# Designing a minibinder for a Saccharolobus shibatae GxxExxY protein

The target, a GxxExxY protein or possibly one domain of it: MNKIFQSPTYEKFLRSEFFRVLAKNGYAVESEYPINYGNISLRADLVVLEEQSTPHLVLEFKSQYDPSAITQVRTYKQLLNPHFYGVVYGKQNYVKVELFDRYNNMISSNYIKMGNPYLNDDEVIRAIGSQILP

The starting binder, 66 residues long: PVDRERVRMLAGMAIRQEARGESSDRRDELVEEILELAVEILEGGSEDDERRYRRIRRLLKELARA

The binder's first two helices meet the target's N-terminal loop and helices, plus loops around Gln92 and Met114 to Tyr118. Nothing here is measured: all structures and binding effects are computed. Every substitution is in the binder and is judged against the parent sequence, the best design so far.

## 1. G12E and E32N

Q: Binder Gly12 grazes target Pro117 and Tyr118, while Glu32 packs against target Ile4 and hydrogen-bonds to Ser7 and Thr9. What do G12E and E32N do?

A: The design ranks far lower. Glu12 hydrogen-bonds to Tyr118's backbone, but binder Met9 loses Pro117, and Asn32 misses Ser7. Crowding at 12 or the shorter reach at 32 could be responsible.

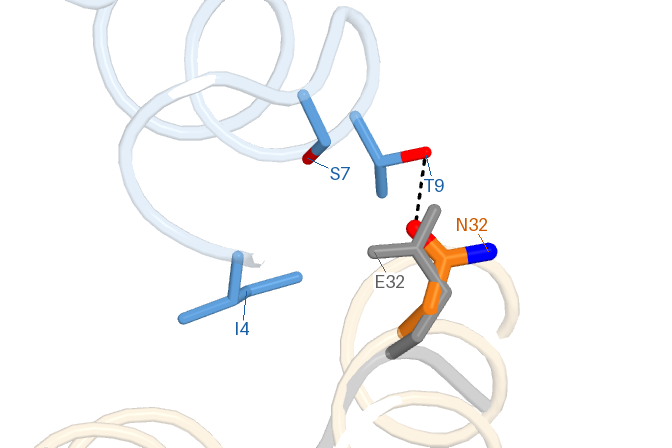
E32N beside target Ile4, Ser7 and Thr9, with the old side chain gray, the new orange and target residues blue. Only one of the repeated predictions is pictured each time, with dashes for its possible hydrogen bonds; the discussion ignores those that don't recur across predictions.

## 2. R8N and E32L

Q: Binder Arg8 forms a salt bridge with target Glu17 and lies near Arg20; Glu32 bonds to target Ser7 and Thr9. How do R8N and E32L fare?

A: They are computed to be highly unfavorable, and no reliable complex emerges. Asparagine cannot form the salt bridge, nor leucine the hydrogen bonds; either loss may matter.

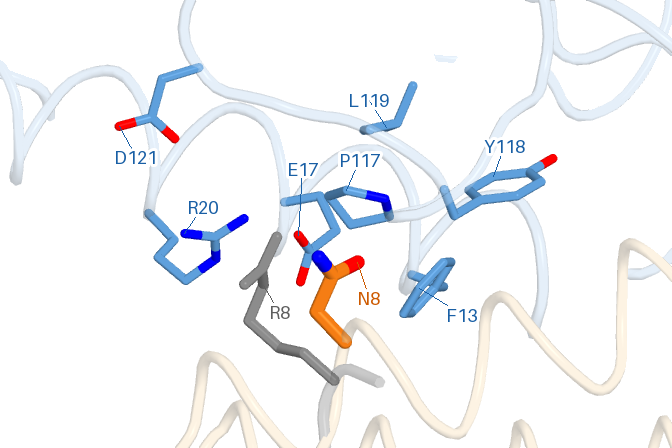
R8N with target residues including Phe13, Glu17 and Arg20.

## 3. R16M

Q: Binder Arg16 touches and hydrogen-bonds to target Asn116. What follows from R16M?

A: It is predicted to weaken binding. Met16 only brushes target Gly115, and binder Leu35 loses target Tyr10. The missing hydrogen bond may contribute in this parent sequence.

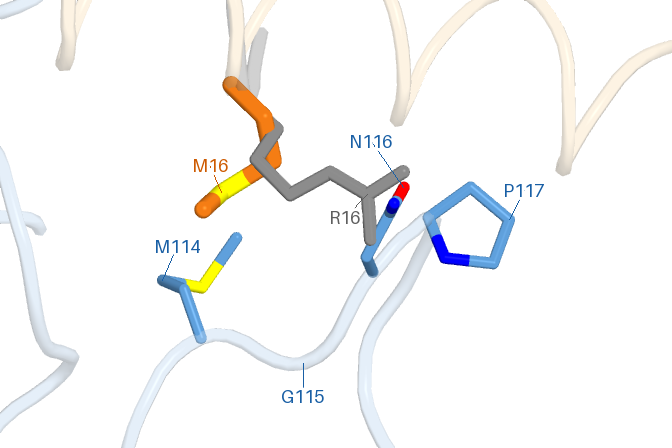
R16M beside target Met114 to Pro117.

## 4. V39L

Q: Binder Val39 rests against target Lys12 and Phe13. What is the effect of V39L?

A: It is predicted to boost binding greatly, and this design becomes the parent sequence. Leu39 keeps both partners, probably filling the space better with its longer reach. Elsewhere, binder Glu43 gains a salt bridge to Lys12, Arg16 bonds to target Gly115's backbone, and Asp28 meets target Lys3.

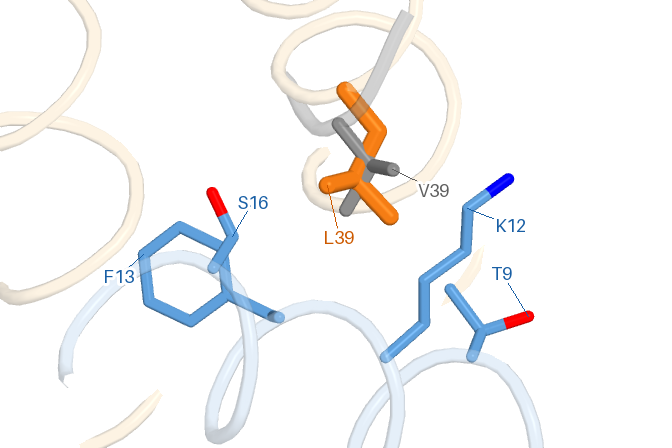
V39L with target Thr9, Lys12, Phe13 and Ser16.

## 5. R20A

Q: The binder's own Arg20 has no lasting target contact. Does R20A matter?

A: The rank is essentially unchanged, so Arg20 stays. Alanine makes no lasting contact either, suggesting that this side chain contributes little.

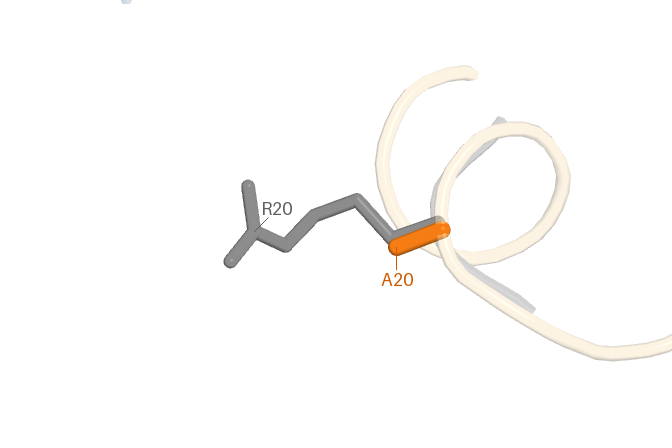
R20A, with no target residue close enough to draw.

## 6. D28V

Q: Binder Asp28 lies against target Lys3. Where does D28V rank?

A: About level with the parent sequence, which is kept. Val28 still touches Lys3, so the negative charge seems dispensable. Binder Glu32 loses target Thr9 and Leu35 loses Ile4, without evident cost.

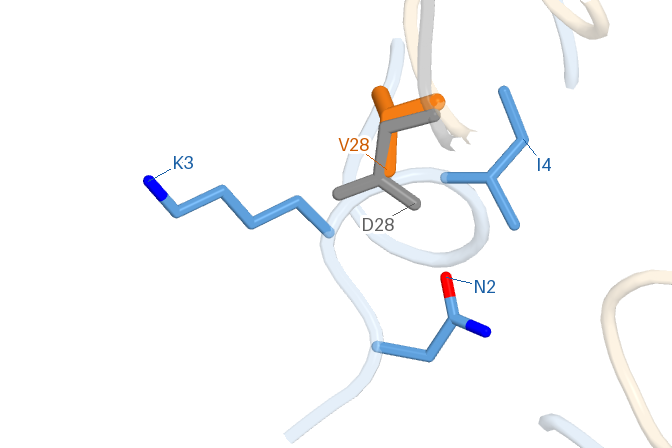
D28V beside target Asn2, Lys3 and Ile4.

## 7. A19K

Q: Binder Ala19 packs against target Phe5 and Gln92, with a backbone hydrogen bond to the latter. What does A19K do?

A: It is predicted to diminish binding sharply. Lys19 keeps both neighbors and binder Met9 gains target Tyr118, but Ile15 loses Met114 and Tyr118, and Leu35 loses Tyr10. The long, charged side chain probably disturbs the hydrophobic packing.

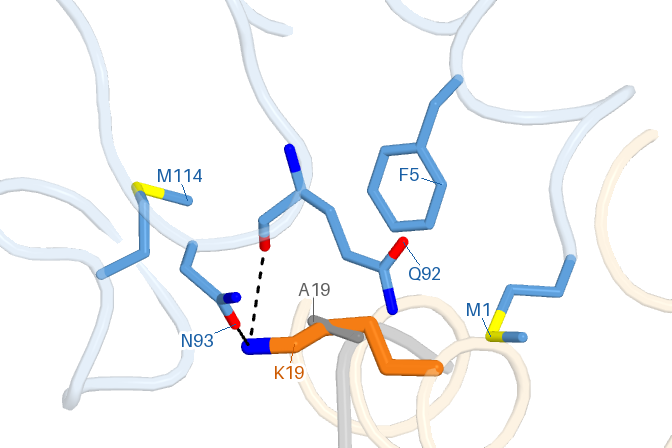
A19K with target residues including Phe5, Gln92 and Met114.

## 8. P1S and R16M

Q: Binder Pro1 has no stable contact; Arg16 now bonds to the backbone of target Met114 and Gly115 and touches Pro117. What about P1S with R16M?

A: Predicted binding hardly changes, and neither is kept. Ser1 stays off the target, Met16 packs against Met114 and Gly115, and binder Ile15 loses Met114. Packing may replace the hydrogen bonds here, though either Leu39 or Ser1 could explain the difference from design 3.

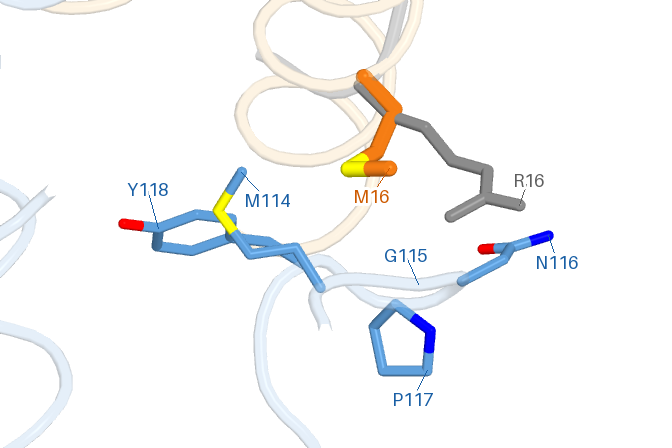
R16M beside target Met114 to Tyr118.

## 9. L39W

Q: Binder Leu39 contacts target Lys12 and Phe13. How does L39W compare?

A: It ranks much lower. Trp39 retains only Lys12, and binder Glu43 loses its salt bridge. The indole is probably too bulky for a space that suits leucine better than valine.

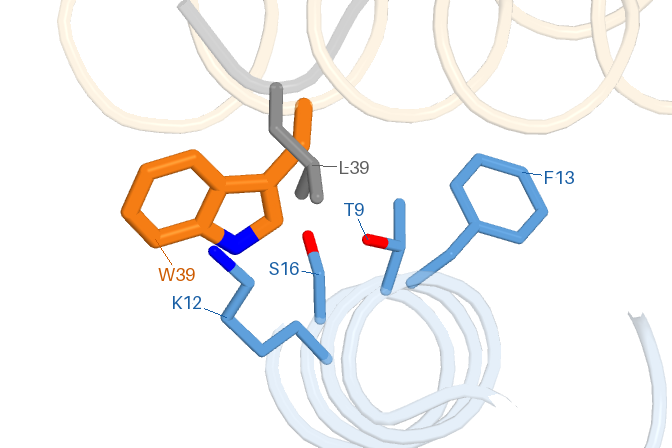
L39W with target Thr9, Lys12, Phe13 and Ser16.

## 10. G12I

Q: Binder Gly12 only skims target Pro117 and Tyr118. What happens with G12I?

A: The substitution is computed to be strongly unfavorable. Ile12 does touch target Phe13 and Tyr118, but added contact need not mean a better fit. Together with design 1, this suggests that glycine lets the helix approach closely.

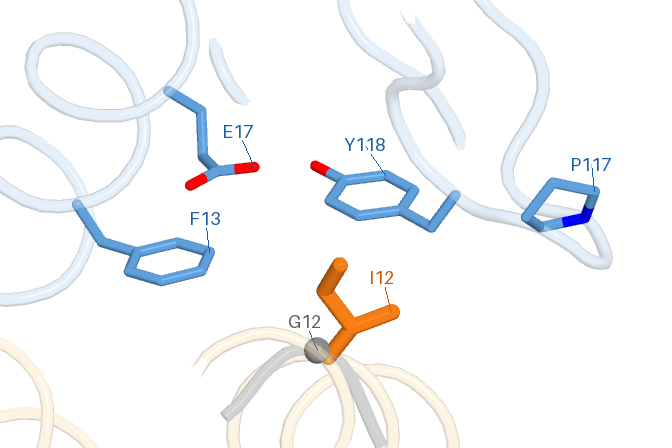
G12I among target Phe13, Glu17, Pro117 and Tyr118.

## 11. E32R and E36F

Q: Binder Glu32 touches target Ile4 and bonds to Ser7 and Thr9, while Glu36 grazes Thr9. What do E32R and E36F bring?

A: A steep predicted weakening of binding, with no dependable placement of the binder. Arginine may be a poor partner for hydroxyls that suit a carboxylate, but phenylalanine's part cannot be separated out.

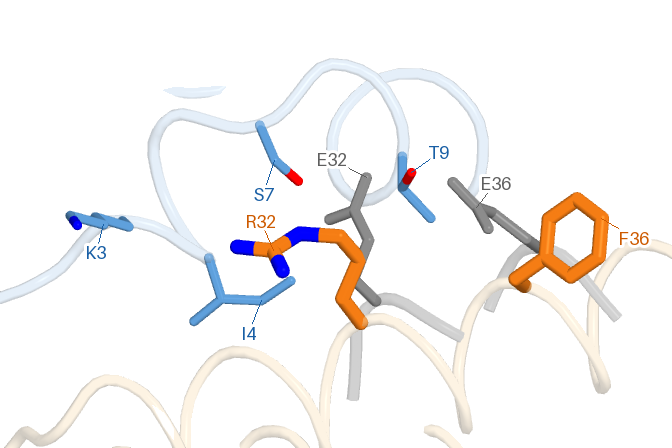
E32R and E36F with target Lys3, Ile4, Ser7 and Thr9.

## 12. S23H and D28Y

Q: Binder loop residue Ser23 touches target Asn2, and Asp28 touches Lys3. How do S23H and D28Y rank?

A: Much like the parent sequence, which stays. His23 adds a hydrogen bond to Asn2, and Tyr28 also reaches target Ile4. This edge seems to accommodate larger residues without rewarding them.

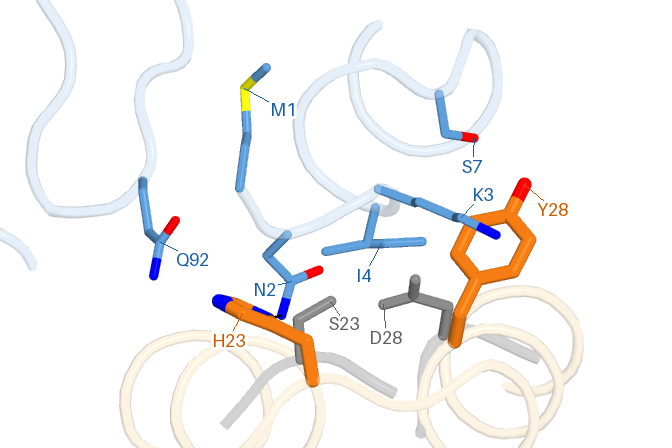
S23H and D28Y with target residues including Asn2, Lys3 and Ile4.

## 13. V31I and E32D

Q: Binder Val31 and Glu32 both contact target Ile4, and Glu32 bonds to Ser7 and Thr9. What results from V31I and E32D?

A: Though conservative, the pair is predicted to diminish binding greatly. Both still touch Ile4, and Asp32 holds Ser7 but loses Thr9. Aspartate may be too short, or Ile31 may crowd the site.

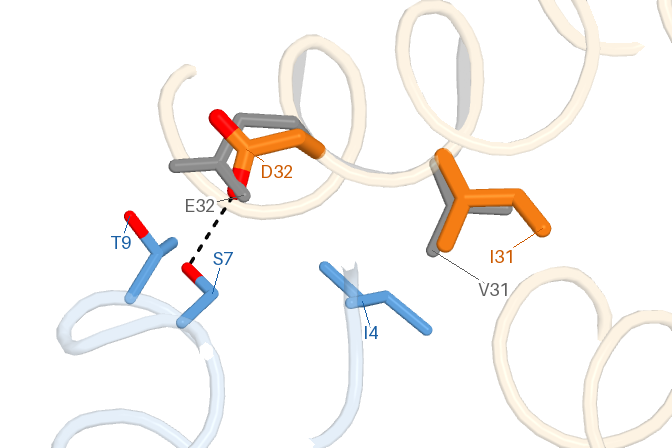
V31I and E32D beside target Ile4, Ser7 and Thr9.

## 14. A11R

Q: Binder Ala11 sits against target Phe13. What is the effect of A11R?

A: The design ranks far lower and yields no trustworthy complex. A long, charged side chain probably cannot fit where a methyl group meets the ring.

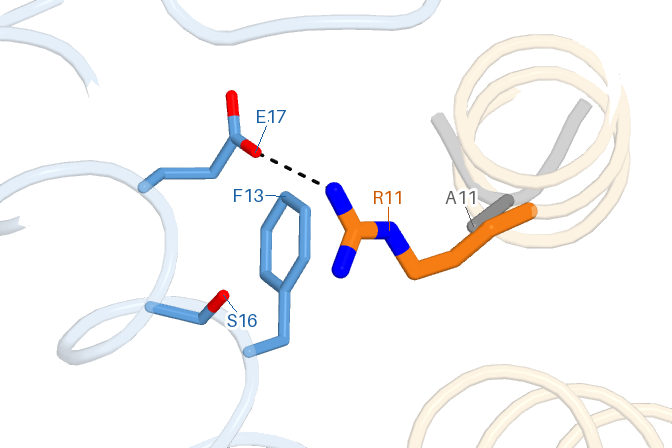
A11R with target Phe13, Ser16 and Glu17.

## 15. A11S and E36H

Q: Binder Ala11 contacts target Phe13, and Glu36 lightly touches Thr9. How do A11S and E36H fare?

A: They are computed to be unfavorable. The contacts persist and so do not explain the drop. Serine's hydroxyl may suit the ring less well than alanine does, but His36 could also be responsible.

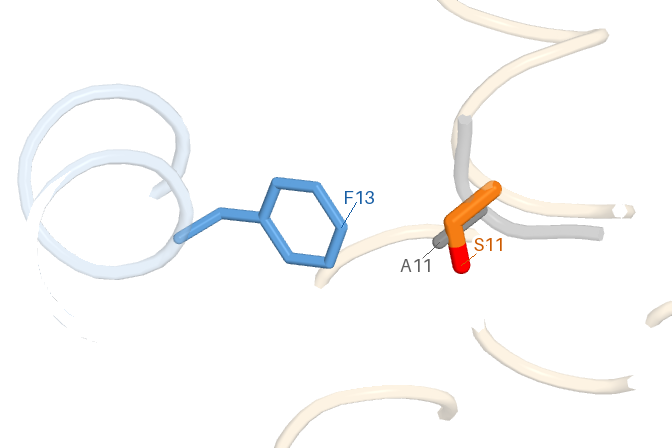
A11S beside target Phe13.

## 16. E18V and A64R

Q: Binder Glu18 touches target Asn2 and Ile4 and hydrogen-bonds to Asn2; Ala64, in the third helix, has no steady contact. What do E18V and A64R do?

A: Together they are predicted to strengthen binding, and both are kept. Val18 retains the backbone bond to Asn2 and trades Ile4 for target Phe5, while Arg64 stays off the interface. Nonpolar packing on Phe5 is a plausible reason, but neither substitution is tested alone.

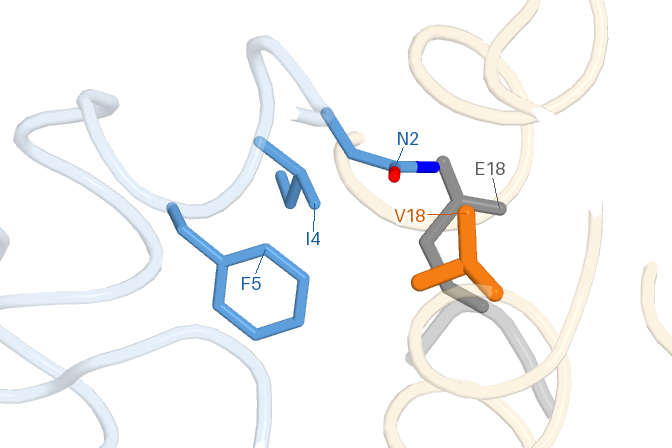
E18V with target Asn2, Ile4 and Phe5.

## The resulting design

Design 16 is the best overall, carrying E18V, V39L and A64R. It ranks far higher than the start, and its interface is predicted with confidence.

Its sequence: PVDRERVRMLAGMAIRQVARGESSDRRDELVEEILELALEILEGGSEDDERRYRRIRRLLKELRRA

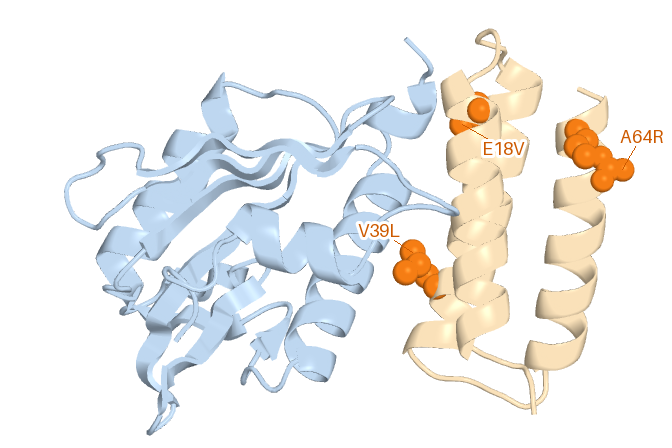
The whole final complex, with the target pale blue, the binder pale orange and side chains that differ from the start as orange spheres.

## What this target wants

The predictions favor a close, nonpolar fit against target Ile4, Phe5, Tyr10, Phe13, Met114 and Tyr118. Binder Ile15 and Leu35, never substituted, supply much of that packing. Leucine at 39 gives the clearest gain, outranking both valine and tryptophan. Binder positions 11, 12 and 19 favor the small alanine, glycine and alanine, and valine at 18 is promising, though tested only with Arg64.

Around this core, the favored design has binder Glu32 bonding to target Ser7 and Thr9, Arg16 to the Met114 and Gly115 backbone, and Asp25 and Glu43 pairing with Lys3 and Lys12. Every design replacing Glu32 ranks far lower, although each carries a second substitution. Binder positions 1, 20, 23 and 28 appear tolerant. The predictions argue against bulk at 11, 12 and 19, an oversized ring at 39, and giving up glutamate at 32.